User: The target is UPF0398 protein Sez_1569 from Streptococcus equi subsp. zooepidemicus.

Target sequence: MTAILVTGYRSFELGIFSEKDKRVAIIKKAIKRDLIAYLEEGVDWFIFTGNLGFEQWALEVANDLKKTYPLKTATIFAFETHGSTWNDRNQQHLQQFRATDFVKYSYPSYESPKQLKSYHHFLIHNTDGAYLFYDSEHETRLSYLVAAMKEQPCYPLSFLNFERLNDIADE

Starting nanobody, numbered sequentially: QLQLVESGGGLVQAGGSLRLSCTASGSAYIMGWFRQGPGKEREFVASIEVKTGITYYVDSVKGRFTISRDNAKNTLYLQMNSLKSEDTAVYYCAAAVETIDNVDMHWGKGTRVTVSS

This is the structural model for those sequences.
Amino acid sequence: MTAILVTGYRSFELGIFSEKDKRVAIIKKAIKRDLIAYLEEGVDWFIFTGNLGFEQWALEVANDLKKTYPLKTATIFAFETHGSTWNDRNQQHLQQFRATDFVKYSYPSYESPKQLKSYHHFLIHNTDGAYLFYDSEHETRLSYLVAAMKEQPCYPLSFLNFERLNDIADE
Amino acid sequence: QLQLVESGGGLVQAGGSLRLSCTASGSAYIMGWFRQGPGKEREFVASIEVKTGITYYVDSVKGRFTISRDNAKNTLYLQMNSLKSEDTAVYYCAAAVETIDNVDMHWGKGTRVTVSS
């Protein structure tokens, strides 16, 4: 069993507020190429955290690839309260994460930053590497998880960046 | 609860300019402008990330519209130049407020912009 943690920017962090935004198709094309490369290397699990944006698009791609590849998906949420205040459309996307092959909630609700630190270590310890849409020049809260990943010896990191997306857009 | 109050809308001739303002009662992670034209769905116009100043624009307004923010006054601006009739819409201020495990979207009541030819 080889598992890759998949995470990245949320849609609003990219200024993307519609699924019809032309950038979504470009991002999903990149995701498809990268996930196929993982599958051909023997990866059989993609692990999510339940965030909208990159993870949502990646889960949609993974679900399409299930038609061709024997892959499984999991969502490991930090809190049972995740998404509890989201609007109906976002709740619909959240249900896709709750319908993955494995679902785990780490804590009932947020009480301290120590829970997030433990959650990040759990994600890293239970995966064989990570695939992220993230750029160190455009930091978000994801920087805490990325820092923890970089501190882990022998933990492979692969980044999708804007330069590669621009190259794909020009094809 | 975050309150967003827009102002600066009005009637303007094509080729003209307007500046929209939005005052927020609290902090946000990202602020932005959306618009809804007659018979259309609400669409994204521009956004700015409060801490970094990173901006995004819909293609149809690039080079004509500029989003900016006065951090001291917690006020978001949209400078709209070279206005076209298709820019006619109700413009909504929006704010994304990040919680520990979520993002809540807040909306103003809107300000009307009419571009006459």

Reply: All structures and binding effects here come from computed models of the complex, not from measurements.

User: Is mutating binder Tyr56 to Val, Asp101 to Trp, Val103 to Trp and Met105 to Tyr likely to harm binding? In order, they touch target Leu14 and Gly15; Phe79, Thr81 and His82; Phe12; and, faintly, Phe17.

Reply: Yes, likely harmful. No reliable binding pose emerges, so contacts cannot explain the loss.

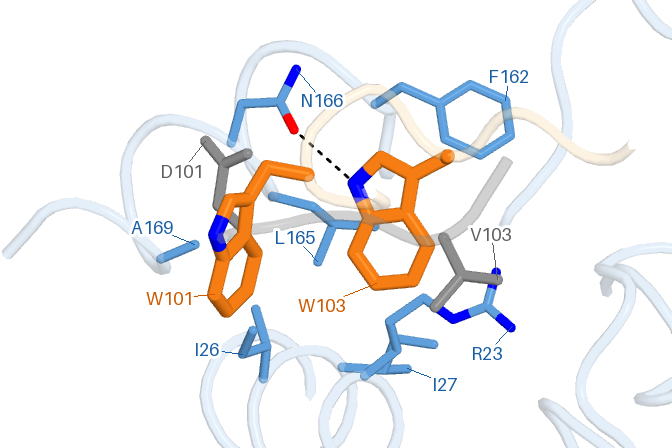
Val103 to Trp and Asp101 to Trp near target Arg23, Ile26 and Phe162, with the old binder overlaid on the new pose (old side chains gray, new orange, target blue). Throughout, dashed lines are the polar contacts of just the one model drawn; the discussion ignores those that don't recur across predictions.

User: Would Ile54 to Val, Ile100 to Pro, Asp101 to Pro and Asp104 to Ile hurt binding? The originals contact target His138; Tyr110 and Arg141; Phe79, Thr81 and His82; and Thr85.

Reply: Yes, they're predicted to hurt. The binder's placement is uncertain, and no single mutation can be blamed.

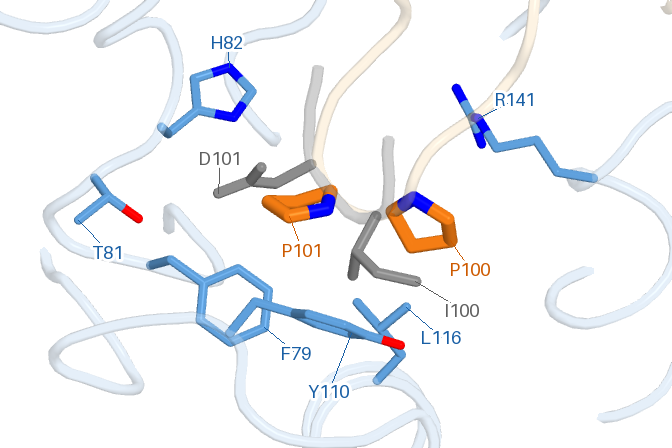
Asp101 to Pro and Ile100 to Pro near target Phe79, Tyr110 and Arg141.

User: Asp104 hydrogen-bonds to target Thr85. Is Asp104 to Glu an upgrade or a downgrade?

Reply: Neither; a predicted sideways move. The longer side chain finds no lasting partner, suggesting that hydrogen bond is dispensable.

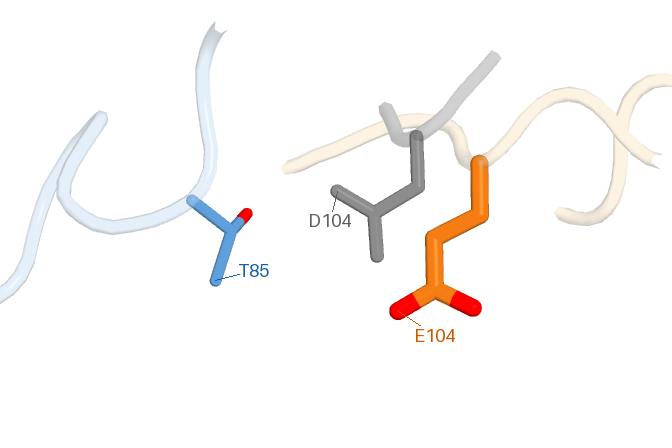
Asp104 to Glu beside target Thr85.

User: What consequence do Ser47 to Thr, Thr52 to Arg, Ile54 to Tyr and Thr99 to Gln have? Ser47 grazes target Gly15, Thr52 lacks a consistent partner, Ile54 meets target His138, and Thr99 has a backbone hydrogen bond to target Arg141.

Reply: Predicted binding becomes weaker. Without a trustworthy pose, the cause remains open.

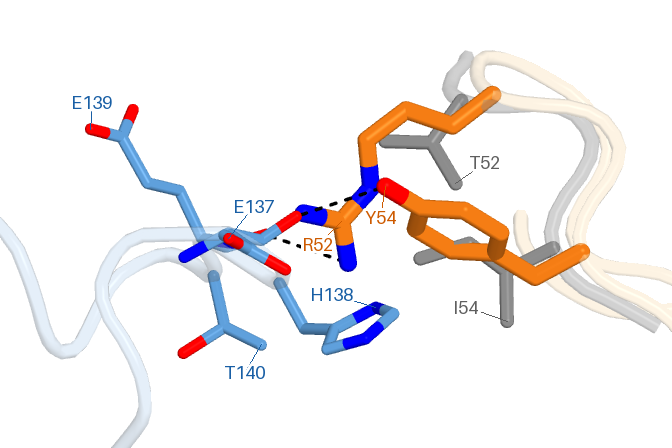
Thr52 to Arg and Ile54 to Tyr near target His138 and Glu139.

User: What's the verdict on Glu49 to Leu, Glu98 to Asp, Ile100 to Pro and Asp101 to Thr? Glu49 grazes target Glu139, and Glu98 forms salt bridges with target Arg10 and Arg141, close to target Glu13. Ile100 contacts target Tyr110 and Arg141, and Asp101 target Phe79, Thr81 and His82.

Reply: Favorable: much stronger predicted binding, so this becomes the parent sequence. Asp98 keeps both salt bridges without approaching target Glu13, which may ease charge repulsion. Leu49 makes only light contacts, and Pro100 rests against target Tyr110, perhaps stiffening the binder's loop. Thr101 retains target Phe79 and bonds backbone to backbone with target Gly83, while Asn102 gains a bond to target Ser84's backbone. The credit belongs to the set.

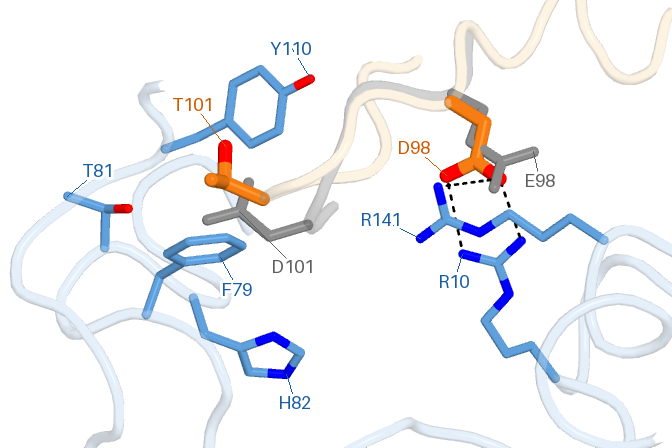
Asp101 to Thr and Glu98 to Asp near target Arg10, Phe79 and Arg141.

User: Asn102 hydrogen-bonds to the backbone of target Gly83, Ser84 and Thr85, and to Ser84's side chain. Is Asn102 to Gln likely to be harmful?

Reply: Yes, likely very harmful. Gln102 holds only target Thr85. Its extra carbon probably pushes the amide out of register with this loop.

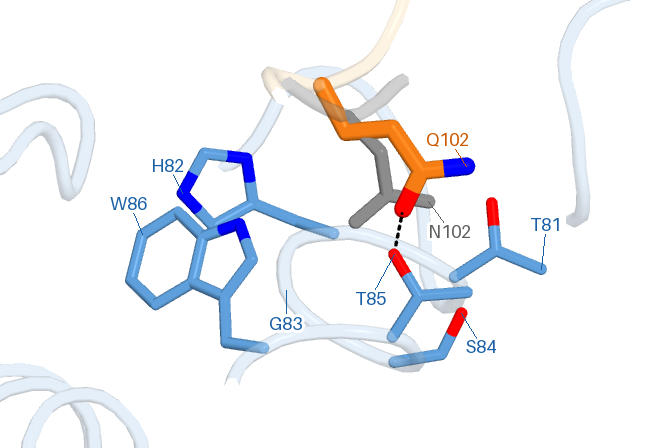
Asn102 to Gln beside target Gly83, Ser84 and Thr85.

User: Would Lys51 to Asn, Ile54 to His, Tyr56 to Val and Val103 to Leu hurt? Lys51 has no regular partner; the others touch target His138; Glu13, Leu14 and Gly15; and Phe12.

Reply: Yes, they're predicted to hurt badly. Most of their own contacts survive, but Thr101 and Asn102 lose bonds to the target backbone at Gly83 and Ser84. That indirect disturbance may contribute.

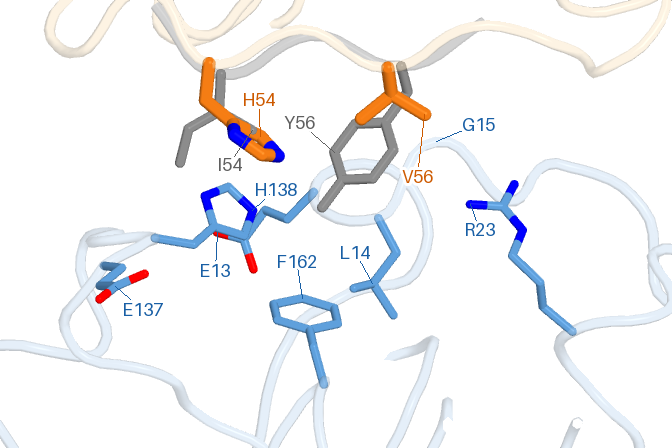
Tyr56 to Val and Ile54 to His near target Leu14, Gly15 and His138.

User: Thr52 just brushes target Glu139. Is Thr52 to Ser an upgrade or a downgrade?

Reply: Neither, by prediction. Serine makes the same faint contact, so the methyl group seems unimportant.

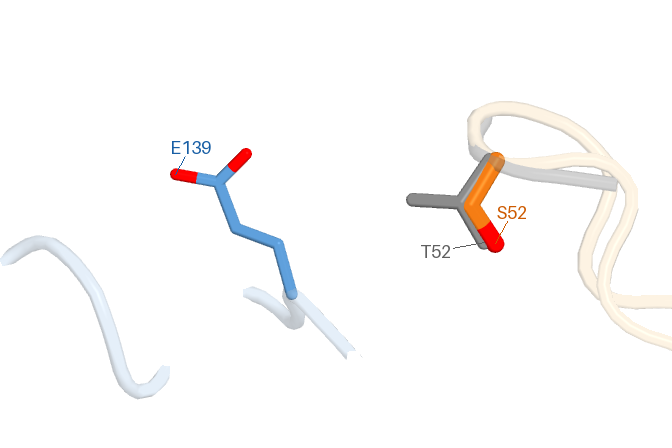
Thr52 to Ser beside target Glu139.

User: Asp104 still hydrogen-bonds to target Thr85. What does Asp104 to Thr do to binding?

Reply: Predicted binding becomes slightly stronger, and the mutation is kept. Thr104 has no persistent target contact. Since glutamate also loses the bond but brings no gain, shedding the negative charge may be what helps.

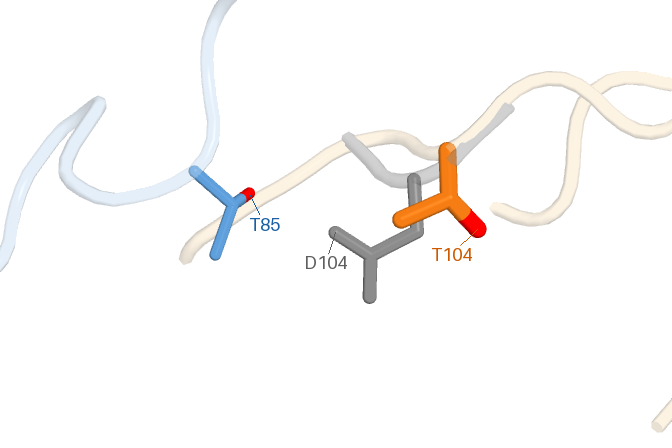
Asp104 to Thr beside target Thr85.

User: Ile30 lies against target Phe12 and Glu13. What's the verdict on Ile30 to Val?

Reply: Favorable: stronger modelled binding, so it joins the parent sequence. Val30 touches only target Phe12, while Tyr29 gains a hydrogen bond to target Arg141's backbone and Thr101 meets target Thr81. The smaller side chain may let its neighbors settle.

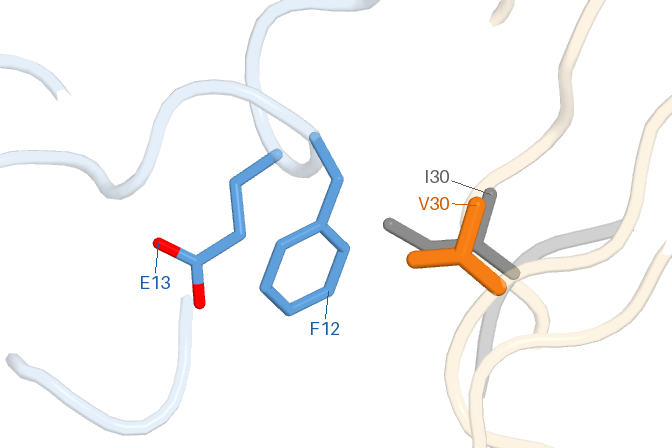
Ile30 to Val beside target Phe12 and Glu13.

User: Ala96 touches target Phe12. Is Ala96 to Ile likely to be harmful?

Reply: No, likely beneficial, and it carries forward. Ile96 reaches both target Phe12 and Phe17. Covering more of these hydrophobic rings apparently outweighs losing Tyr29's new bond and Val30's packing against target Phe12.

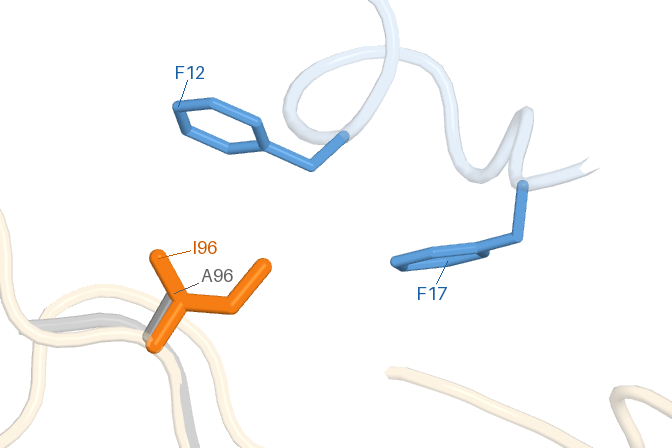
Ala96 to Ile beside target Phe12 and Phe17.

User: Tyr56 now rests on target Leu14 and Gly15 and hydrogen-bonds to target His138. Would Tyr56 to Ser hurt?

Reply: No, likely no real effect, and Tyr56 stays. Serine bonds to target Leu14's backbone, while Val30 and Phe44 pick up target Phe12 and Gly15, possibly compensating for the missing ring.

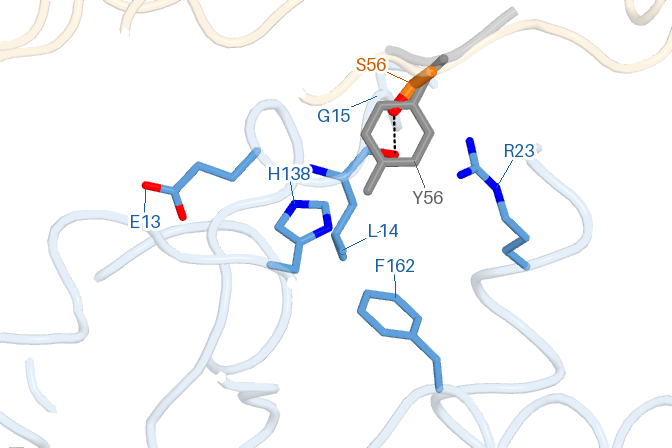
Tyr56 to Ser near target Leu14, Gly15 and His138.

User: Is the variant with Val30 to Met, Leu49 to Tyr, Tyr56 to Trp and Asn102 to Thr an upgrade or a downgrade? The originals touch target Phe12, lightly; Glu13; Leu14, Gly15 and His138; and Gly83 through Thr85.

Reply: A predicted downgrade. The larger residues add contacts, including Tyr49 with target His138 and Trp56 with target Phe162. However, Thr102 bonds only to target Thr85, and Thr101 loses target Gly83. A looser hold on that loop is a plausible cause, as with Gln102.

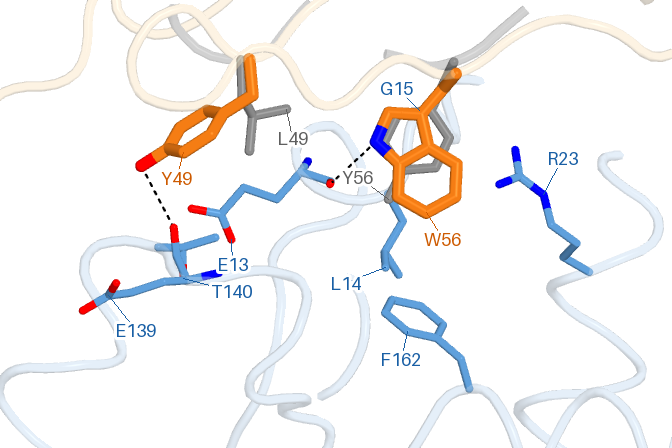
Tyr56 to Trp and Leu49 to Tyr near target Glu13, Glu139 and Phe162.

User: Leu49 sits against target Glu13. What consequence does Leu49 to Arg have?

Reply: Binding is expected to weaken. Despite the acidic residues nearby, arginine forms no salt bridge, only a hydrogen bond to target Glu139's backbone. Tyr29, Thr52 and Tyr56 lose contacts, suggesting the long side chain unsettles its surroundings.

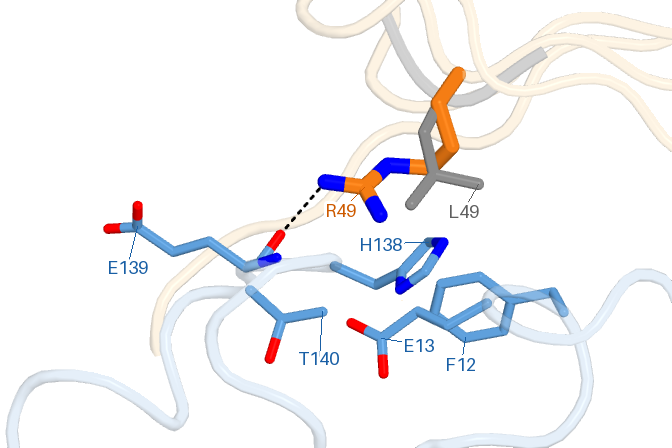
Leu49 to Arg near target Glu13, His138 and Glu139.

User: Asp98 forms salt bridges with target Arg10 and Arg141. What's the verdict on Asp98 to Tyr?

Reply: Unfavorable: far weaker predicted binding. Tyrosine touches both arginines and target Phe12 and hydrogen-bonds to target Arg10, but the salt bridges vanish. Added packing seemingly cannot replace the negative charge.

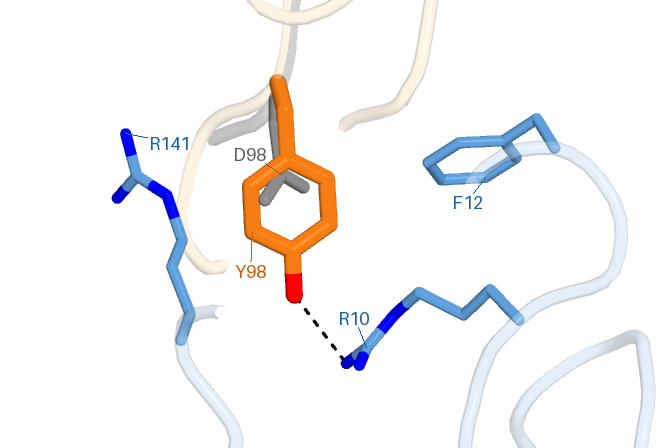
Asp98 to Tyr near target Arg10, Phe12 and Arg141.

User: Is combining Leu49 to Asn, Val50 to Thr, Ile54 to Val and Thr101 to Val likely to be harmful? Val50 has no stable contact; the others meet target Glu13; His138; and Phe79 and Gly83.

Reply: Yes, likely harmful. Asn49 and Thr50 find no lasting partners, and Val54 keeps target His138. Val101 adds target Tyr110 but loses the bond to target Gly83, and Asp98 now lies near negatively charged target Glu13. Several of these changes could contribute.

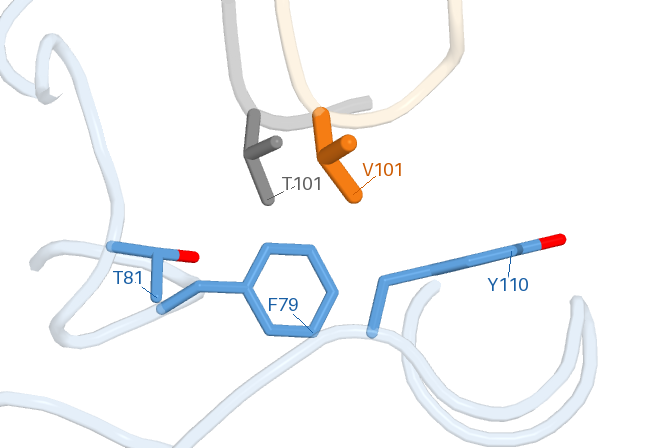
Thr101 to Val near target Phe79, Thr81 and Tyr110.

User: Which design ranks highest, and what does this target want?

Reply: The best carries Ile30 to Val, Glu49 to Leu, Ala96 to Ile, Glu98 to Asp, Ile100 to Pro, Asp101 to Thr and Asp104 to Thr. It is predicted to bind far better than the start, with a confidently modelled interface.

Final sequence: QLQLVESGGGLVQAGGSLRLSCTASGSAYVMGWFRQGPGKEREFVASILVKTGITYYVDSVKGRFTISRDNAKNTLYLQMNSLKSEDTAVYYCAAIVDTPTNVTMHWGKGTRVTVSS

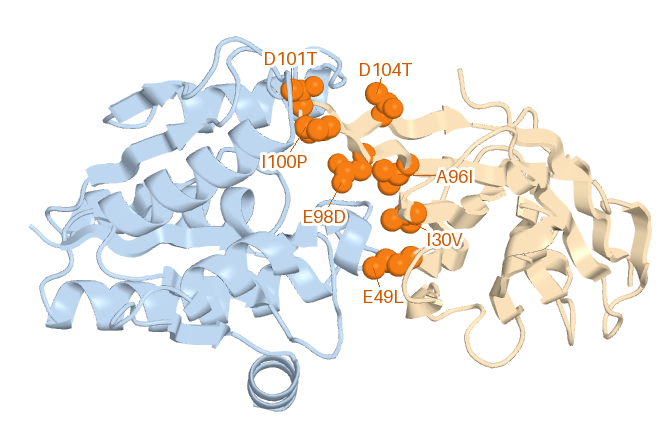
The final complex, with the target pale blue, the binder pale orange and the mutated side chains as orange spheres.

The predictions favor a short acidic side chain at binder position 98, between target Arg10 and Arg141, and asparagine at 102 to hydrogen-bond with the target loop around Ser84. They also favor hydrophobic cover for target Phe12 and Phe17, supplied by binder Ile96 alongside Tyr29, Phe34, Phe44, Val103 and Met105.

Elsewhere on the binder, Leu49, Pro100 and Thr101 are favored as a group with Asp98. Position 30 prefers valine to isoleucine, 104 slightly prefers neutral threonine, and 52 and 56 each tolerate serine. The models argue against replacing the charge at 98 with bulk, lengthening 102, placing arginine at 49, or gaining contacts at the expense of bonds to the target's loop from Gly83 to Thr85.